# Fitting a nanobody to an SCP2 domain-containing protein

The nanobody in this study covers a largely helical surface of an SCP2 domain-containing protein from a Poribacteria bacterium. The site combines a hydrophobic patch of isoleucine, phenylalanine and tyrosine with several glutamates, and takes in a short loop and the end of the target chain.

Target sequence: MLLRYAIPQIMAIFETPEQLYSYMSELFAEIATLPETQEALKSLTLSVQFNYTVPDCTMTLTAANGEYNIIHGVSDNNSVPDVELTMTGDVAYKFWTGELNVMGAITTREIGVNGSLGKVMRLAPLIKTAVRYNRERETGCDS

Starting nanobody sequence: QVQLQESGGGLVQPGGSLRLSCAASGTTSLGARMGWYRQAPGKERELVASIRIGNRTKYAESVEGRFTISRDNVKNTLYLQMNSLKPEDTAMYYCRDYASKSWGQGTQVTVSS

Predicted structure:
């Protein structure tokens, strides 16, 4: 007999795929002009596919030539991304607000990684900038 | 391309109520952050209320306690419930989708006796 465990009435922080996509695309659009972002991009050539779940949302960040682009879905050429990251929307929110122990989350499989962790580490300066900006955005007033 | 259309404005007496709607098209659902702005004649456009993920809201001090922003992700519609309206609330009201930087065409609210 299965132990009956009531599914908690958890409202996922992102209720729809569009909320998740627009949240991330807005974040990266807002940081694009920061000096820290421009510095992080100088030597970055990398593609990252984010496979979010609950809700299902796939996004691809491509960085090259001092710029980056985020698109909804997989790469247009079906090229293999350098890294695939898989996580729920709630884990993604903790990640992008700096509330997640990333290495712990990888160890416990809260974050699935397909590809080289070394390549993921090259993203660290860009991620750090995005997380710092996002934390301020999450606590600040809208203007 | 996200397209926004406001409705529900009109003429109302002081102390009255109106409910504004903003229908979004060109998207499957509303974005993570949406807002209502207003512009009175001769003034700058100002934020009235915003809503973001987790249904967290913020209000201009002049409307707090009187106005309520909400959304319906099934109907792709953003709402502004305006109660205890004052002549100072007279303005063109605009819906904003922050991610796409889209604005609606506006709906006029006029509060006068």
């Amino acid at each position: 007999m299965l132990l009956r465990y009531a599914i908690p009435q958890i409202m996922a922080i992102f209720e729809t795929p569009e909320q998740l996509y627009s949240y991330m695309s807005e974040l990266f659009a807002e940081i694009a002009t920061l000096p820290e972002t421009q510095e992080a991009l100088k030597s970055l050539t990398l593609s990252v596919q984010f496979n979010y779940t609950v809700p299902d949302c796939t996004m691809t960040l491509t960085a090259a030539n001092g710029e980056y682009n985020i698109i909804h879905g997989v790469s247009d050429n079906n090229s293999v991304p350098d890294v695939e990251l898989t996580m729920t929307g709630d884990v993604a929110y903790k990640f992008w607000t700096g509330e997640l122990n990333v290495m712990g989350a990888i160890t416990t499989r809260e974050i699935g990684v397909n590809g080289s962790l070394g390549k993921v580490m090259r993203l660290a300066p860009l991620i750090k900038t995005a997380v710092r900006y996002n934390r301020e955005r999450e606590t600040g007033c809208d203007s | 391309q996200v397209q926004l259309q406001e409705s529900g404005g009109g003429l109302v007496q002081p102390g009255g109520s109106l409910r504004l709607s903003c229908a979004a098209s060109g998207t499957t659902s509303l974005g993570a952050r949406m807002g209502w702005y207003r512009q009175a004649p001769g003034k700058e456009r100002e934020l009235v209320a915003s809503i973001r993920i987790g249904n967290r809201t913020k209000y201009a001090e002049s409307v707090e306690g009187r106005f309520t922003i909400s959304r319906d992700n099934v109907k792709n519609t953003l709402y502004l419930q305006m109660n205890s309206l004052k002549p100072e609330d007279t303005a063109m009201y605009y819906c904003r989708d922050y991610a796409s930087k889209s604005w609606g065409q506006g709906t006029q609210v006029t509060v006068s006796s």

Every effect on binding described here comes from computation rather than experiment, as does every structure. Residues are numbered sequentially along each chain, not by an antibody scheme. Each round makes one substitution in the template, meaning the best nanobody so far.

## The hydrophobic patch and the CDR1 edge

Does Ile53Pro make the binder–target association less stable?

No, the predicted association becomes more stable, and Pro53 enters the template. In CDR2, both isoleucine and proline rest against the target's Ile13, Phe14, Tyr23 and Tyr93. The binder's Arg33 also settles against target Tyr23 and Glu26, though it comes near the like charge of target Arg137. Since position 53 keeps the same partners, the gain may come from a compact ring that fits the patch and stiffens the loop.

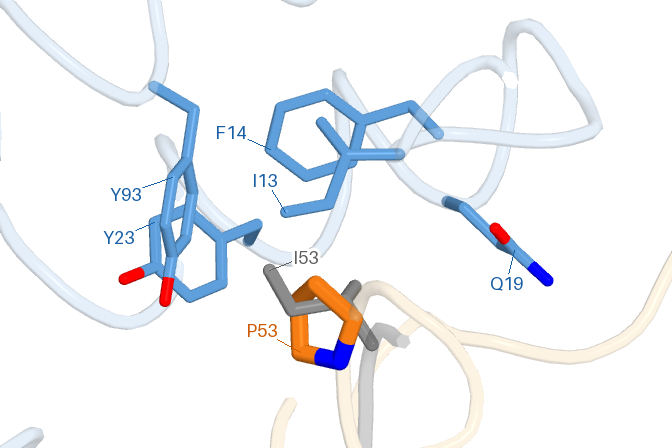
Ile53Pro, with the old side chain in gray, the new one in orange, and target Ile13, Phe14, Gln19, Tyr23 and Tyr93 in blue. Dashes in these pictures mark polar contacts in a single prediction; the discussion ignores those that don't recur across predictions.

Does Thr27Ile weaken binding?

No, predicted binding looks unaffected, and the template keeps Thr27. This CDR1 threonine only grazes target Glu18, and isoleucine finds no lasting partner. The binder's Ser29 stops packing against target Thr16, at no evident net cost.

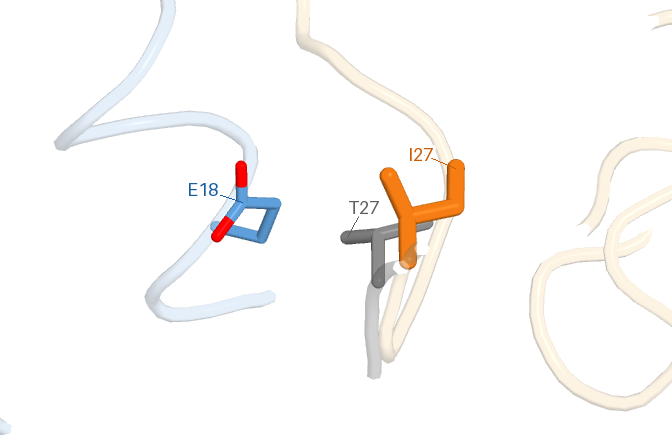
Thr27Ile beside target Glu18.

In the computational model, does Pro53Phe tighten or loosen the complex?

It loosens the modelled complex greatly, so Pro53 stays. Proline nestles against target Ile13, Phe14, Tyr23 and Tyr93, whereas the phenylalanine variant cannot be placed reliably on the target. A patch that accepts isoleucine and prefers proline probably lacks room for a large aromatic ring, however hydrophobic.

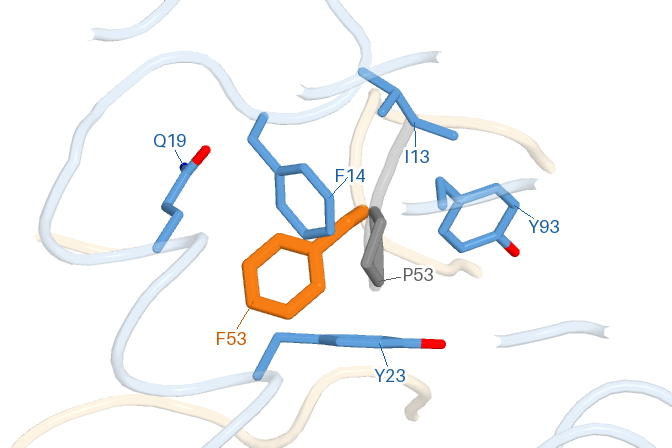
Pro53Phe with target Ile13, Phe14, Gln19, Tyr23 and Tyr93.

## The CDR2 loop

How, does Arg52Gly change binding?

It erodes predicted binding, and Arg52 is kept. In the template this arginine only brushes target Glu138, and glycine makes no steady contact. Elsewhere, binder Ser29 lets go of target Thr16, and binder Ala32 loses its backbone hydrogen bond to target Ser22. A new salt bridge from binder Arg56 to target Glu99 and packing of binder Tyr98 against target Glu26 do not make up the difference. Glycine may make CDR2 more flexible and so alter how the whole binder sits.

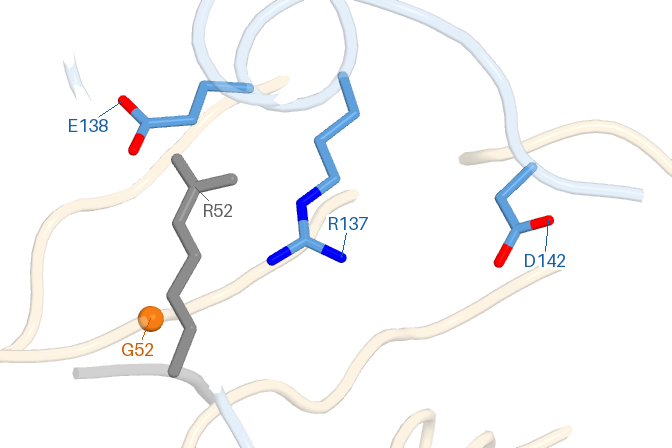
Arg52Gly with target Arg137, Glu138 and Asp142.

What is the binding outcome of Gly54Ala?

A large reduction is predicted, so Gly54 remains. Glycine forms a backbone-to-backbone hydrogen bond with target Ile13, and alanine replaces it with simple packing. Binder Pro53 also loses touch with that isoleucine, while framework Asn73 gains a hydrogen bond to target Gln19. The lost backbone pairing is a plausible cause, since such bonds hold two loops in register.

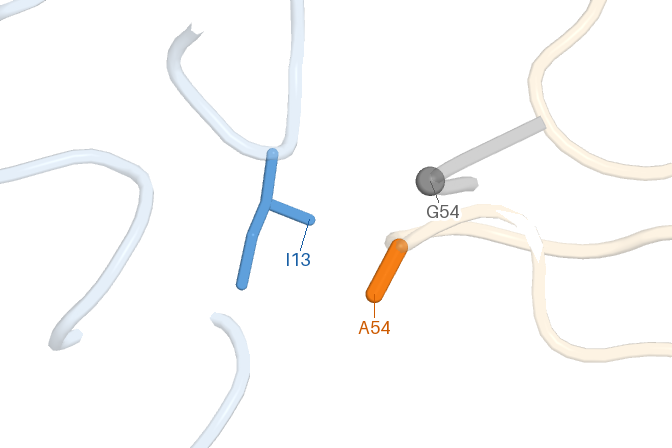
Gly54Ala beside target Ile13.

Is Asn55Leu an upgrade over the template for binding?

No, it is a steep downgrade in the model and is dropped. Asparagine hydrogen-bonds to target Glu15, while leucine merely skims it. Binder Ser29 loses its packing against target Thr16, although binder Asn73 gains a bond to target Gln19 and binder Ala99 meets target Glu26. Leucine has no side-chain donor to offer a carboxylate, which probably explains the loss.

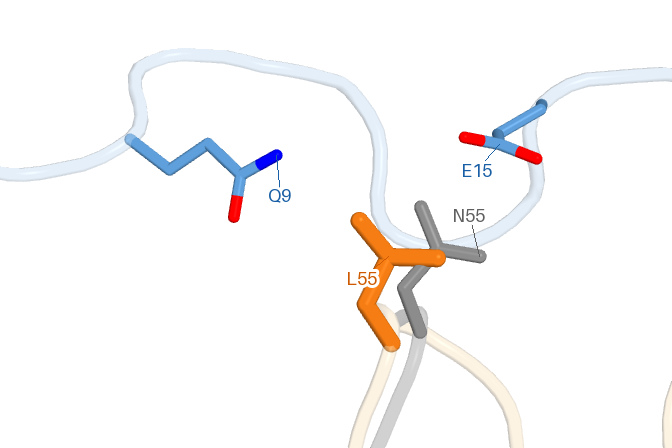
Asn55Leu with target Gln9 and Glu15.

## Where CDR1 and CDR2 meet the helices

Does Ser29His make the association less stable?

Yes, the computed association becomes much less stable, and the template is unchanged. This CDR1 serine lies against target Thr16 and hydrogen-bonds to it. Histidine leans on target Glu18 instead, and binder Ala99 parts from target Ser22. The bulky ring may not fit where serine sits.

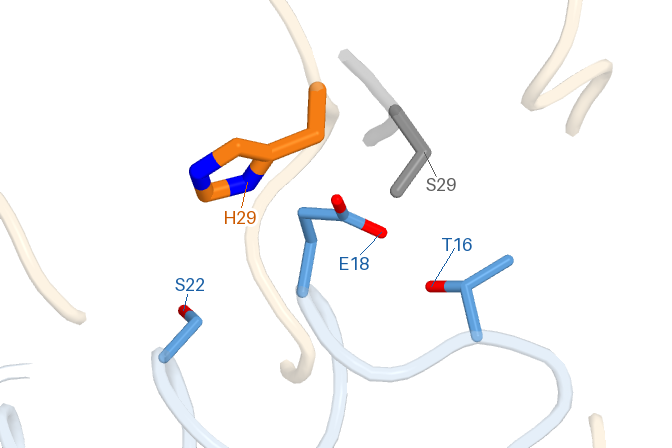
Ser29His with target Thr16, Glu18 and Ser22.

Does Arg56Val weaken binding?

Yes, it is predicted to, so Arg56 stays. This CDR2 arginine lies along target Tyr93, hydrogen-bonds to it and forms a salt bridge with target Glu138. Valine keeps none of these, presumably because it is short and uncharged. A new bond from binder Asn73 to target Gln19 does not compensate.

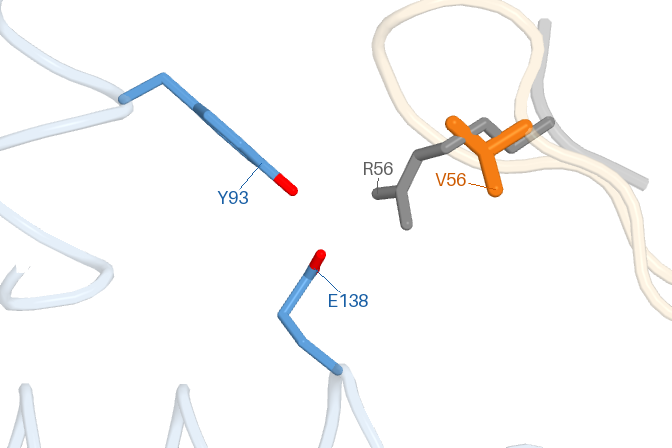
Arg56Val with target Tyr93 and Glu138.

In the model, does Ala32Pro tighten or loosen the complex?

It loosens the modelled complex severely and is discarded. Ala32 in CDR1 fits against target Gln19 and Tyr23, and its backbone hydrogen-bonds to target Ser22. With proline, no trustworthy bound arrangement emerges. Proline has no backbone NH and restricts the shape of the chain, so it may disrupt both the bond and the close fit.

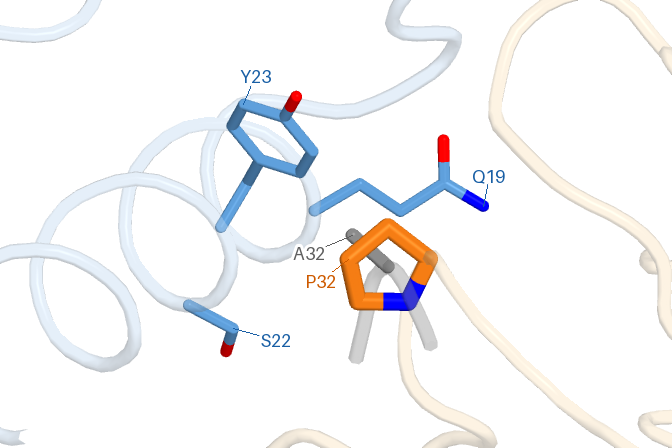
Ala32Pro with target Gln19, Ser22 and Tyr23.

Briefly, what does Arg56Tyr do to binding?

It erodes computed binding, and the arginine is again retained. Tyrosine loses the hold on target Tyr93 and Glu138 and finds no steady alternative. Binder Arg52 moves against target Glu138 and binder Asn73 bonds to target Gln19, but binder Pro53 slips off target Ile13. Together with the valine result, this suggests that position 56 needs flexible reach and positive charge more than bulk.

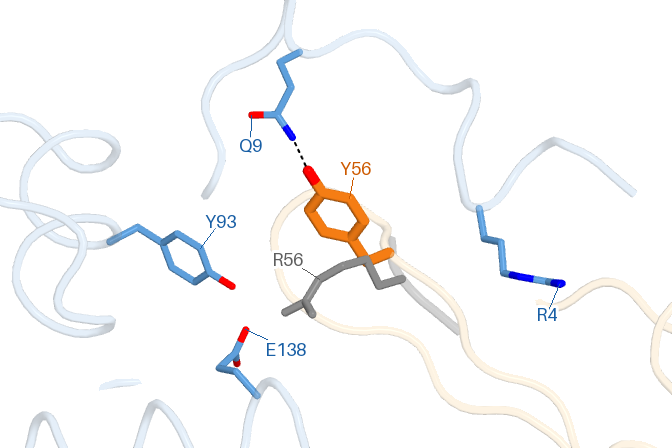
Arg56Tyr with target Arg4, Gln9, Tyr93 and Glu138.

## The CDR3 and CDR1 side of the interface

What is the binding outcome of Tyr98His?

No meaningful shift is predicted, and Tyr98 stays. This CDR3 tyrosine makes only glancing contact with target Glu26, and histidine touches target Glu26 and Ser143 just as lightly. Neither ring seems to contribute much.

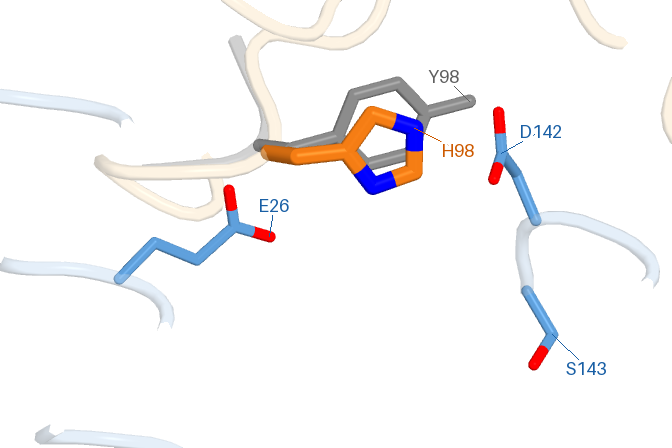
Tyr98His with target Glu26, Asp142 and Ser143.

Is Leu30Gln an upgrade over the template?

No, it is a downgrade in predicted binding, so Leu30 is kept. This CDR1 leucine lightly touches target Thr16, Glu18 and Gln19, while glutamine has no stable partner. Binder Ser29 loses both its bond and its packing with target Thr16, though binder Asn73 and Ala99 gain contacts with target Gln19 and Glu26, respectively. Leucine may matter mainly by supporting the shape of CDR1.

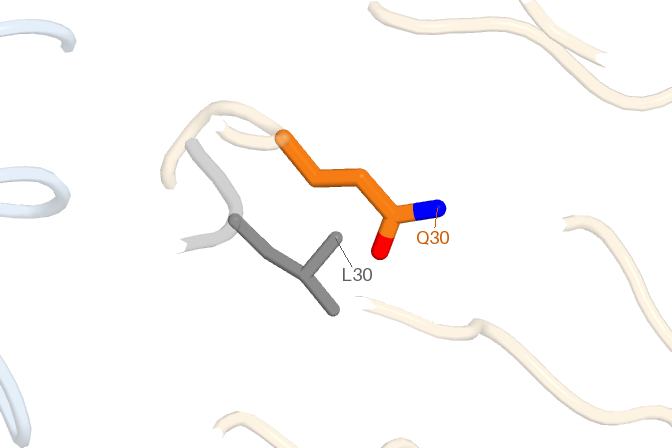
Leu30Gln, with no target residue near enough to be drawn.

Does Arg33Val make the association less stable?

Yes, the association is expected to be far less stable, and Arg33 remains. This CDR1 arginine stretches along target Tyr23, Glu26 and Arg137, and forms salt bridges with target Glu26 and Asp142. The valine variant has no dependable placement on the target. A short, neutral branch probably cannot replace either the long packing surface or the charge, which appear to outweigh any repulsion from target Arg137.

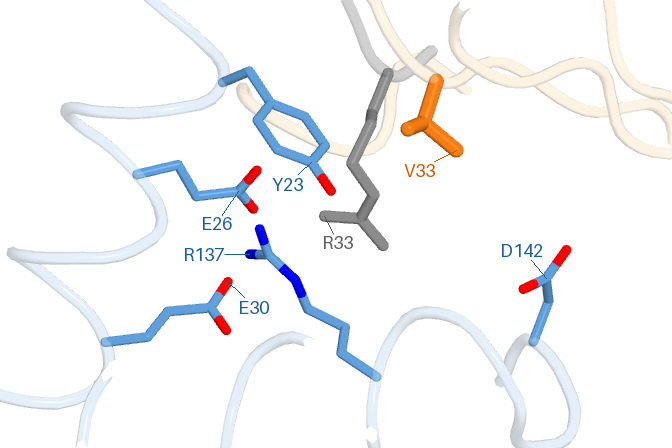
Arg33Val with target Tyr23, Glu26, Glu30, Arg137 and Asp142.

Does Ser29Gly weaken binding?

No, it greatly strengthens predicted binding, and Gly29 joins Pro53 in the template. Serine's hydrogen bond and packing with target Thr16 disappear, leaving glycine in faint contact with target Glu18. Binder Asn73 gains a bond to target Gln19, but that bond also appears in several losing variants, so the contacts alone do not explain the gain. Given the poor result with histidine, one inference is that CDR1 sits better with less bulk and more backbone freedom here.

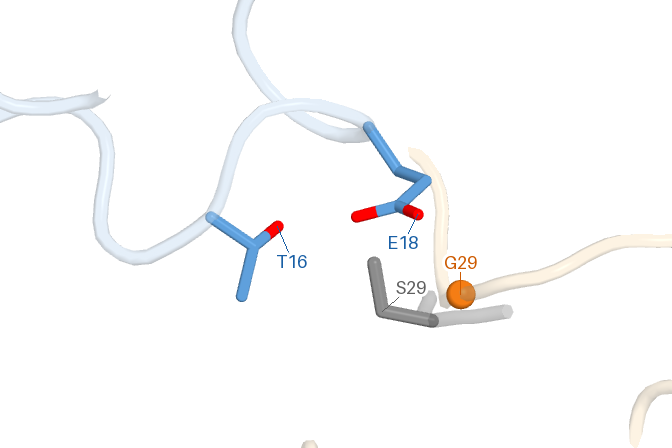
Ser29Gly with target Thr16 and Glu18.

In the computational model, does Arg33Leu tighten or loosen the complex?

It loosens the modelled complex sharply and is not adopted. Leucine still lies against target Tyr23 and Arg137 and adds target Cys141, but arginine's salt bridge and packing with target Glu26 are gone. Binder Ala32, Leu47 and Ser50 gain contacts with target Phe14, Ser143 and Cys141, respectively, while binder Ala32 and Ala99 both lose target Ser22. Hydrophobic contact alone seems a poor match for this acidic stretch of helix.

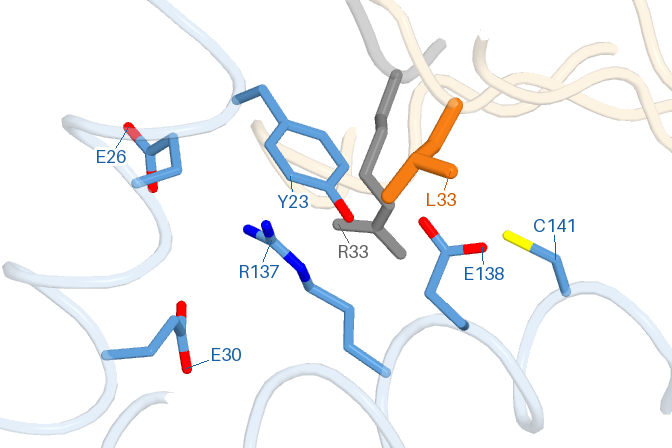
Arg33Leu with target Tyr23, Glu26, Glu30, Arg137, Glu138 and Cys141.

In short, how does Gly31Phe change binding?

It erodes predicted binding heavily, so Gly31 stays. This CDR1 glycine just brushes target Gln19 and Ser22, and phenylalanine brushes only Gln19. That small difference does not account for so large a loss. The loop may need a backbone shape that glycine adopts easily, or may lack space for a ring.

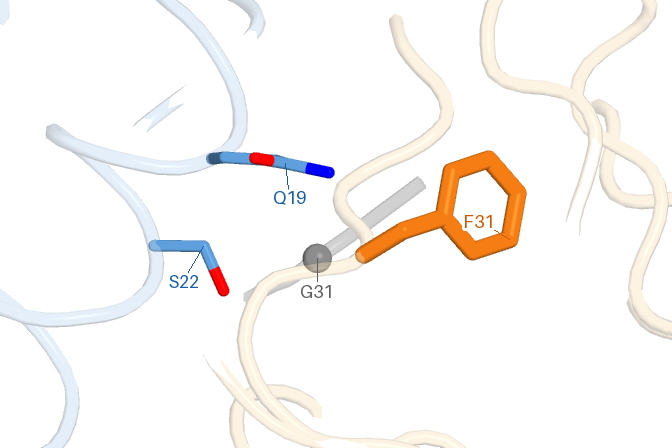
Gly31Phe with target Gln19 and Ser22.

## The acidic helix and the adjoining loop

What is the binding outcome of Arg33Lys?

A reduction is predicted, and the template keeps arginine. Lysine forms a salt bridge with target Asp142, but gives up the one with target Glu26, along with the packing against target Tyr23, Glu26 and Arg137. The loss is milder than with valine or leucine, which suggests that charge does part of the job and arginine's length and flat guanidinium group do the rest.

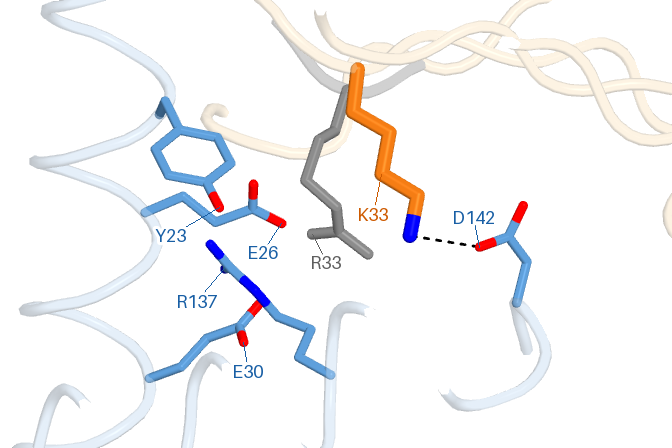
Arg33Lys with target Tyr23, Glu26, Glu30, Arg137 and Asp142.

Is Gly54Gln an upgrade over the template for binding?

No, the model makes it a sideways move, and Gly54 is retained. Glutamine preserves the backbone hydrogen bond with target Ile13 and also packs against that residue, while binder Pro53 loses contact with it. Position 54 can therefore hold a side chain. Alanine makes the same trade in packing but loses the bond, so its large penalty more likely reflects backbone pairing than size.

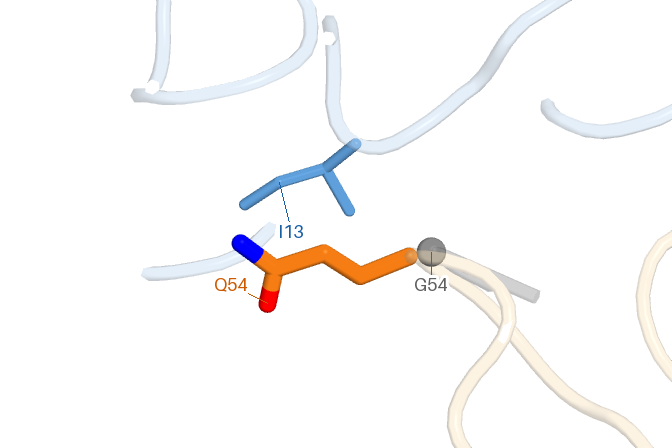
Gly54Gln beside target Ile13.

## The whole interface

The best design is Ser29Gly+Ile53Pro. It is predicted to bind far better than the starting nanobody, and its interface is modelled with confidence.

Final nanobody sequence: QVQLQESGGGLVQPGGSLRLSCAASGTTGLGARMGWYRQAPGKERELVASIRPGNRTKYAESVEGRFTISRDNVKNTLYLQMNSLKPEDTAMYYCRDYASKSWGQGTQVTVSS

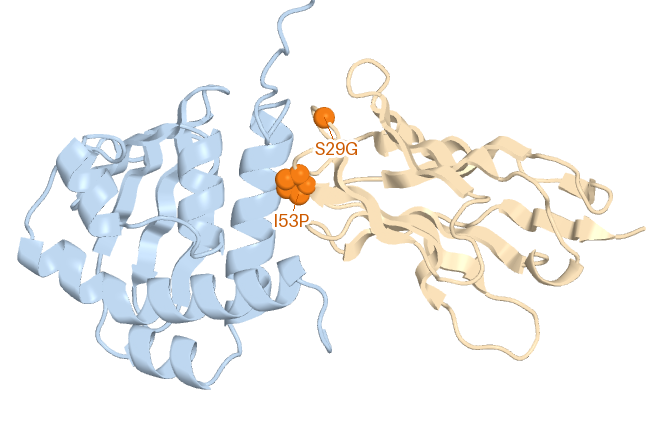
The final complex, with the target in pale blue, the binder in pale orange and the Ser29Gly+Ile53Pro positions as orange spheres.

In CDR2, the predictions favor a compact hydrophobic residue at position 53, with proline the best of those tried, against target Ile13, Phe14, Tyr23 and Tyr93. Polar links surround it: the backbone of binder position 54 pairs with target Ile13, binder Asn55 bonds to target Glu15, and binder Arg56 reaches target Tyr93 and Glu138. Binder Arg52, which bonds to the backbone of target Glu138 in the final design, is preferred over glycine.

In CDR1, they favor arginine at position 33 to engage target Tyr23 and Glu26, alanine at 32 with its backbone bond to target Ser22, glycine at 29 and 31, and leucine at 30. Binder positions 27 and 98 tolerate the substitutions tried. Binder Thr28, Arg71, Asn73 and Ala99 also touch the target in the final model, but their importance is untested.

The predictions argue against large rings at binder positions 29, 31 and 53, proline at 32, replacing the arginines at 33 and 56, and any change that breaks CDR2's hydrogen bonds to target Ile13 and Glu15.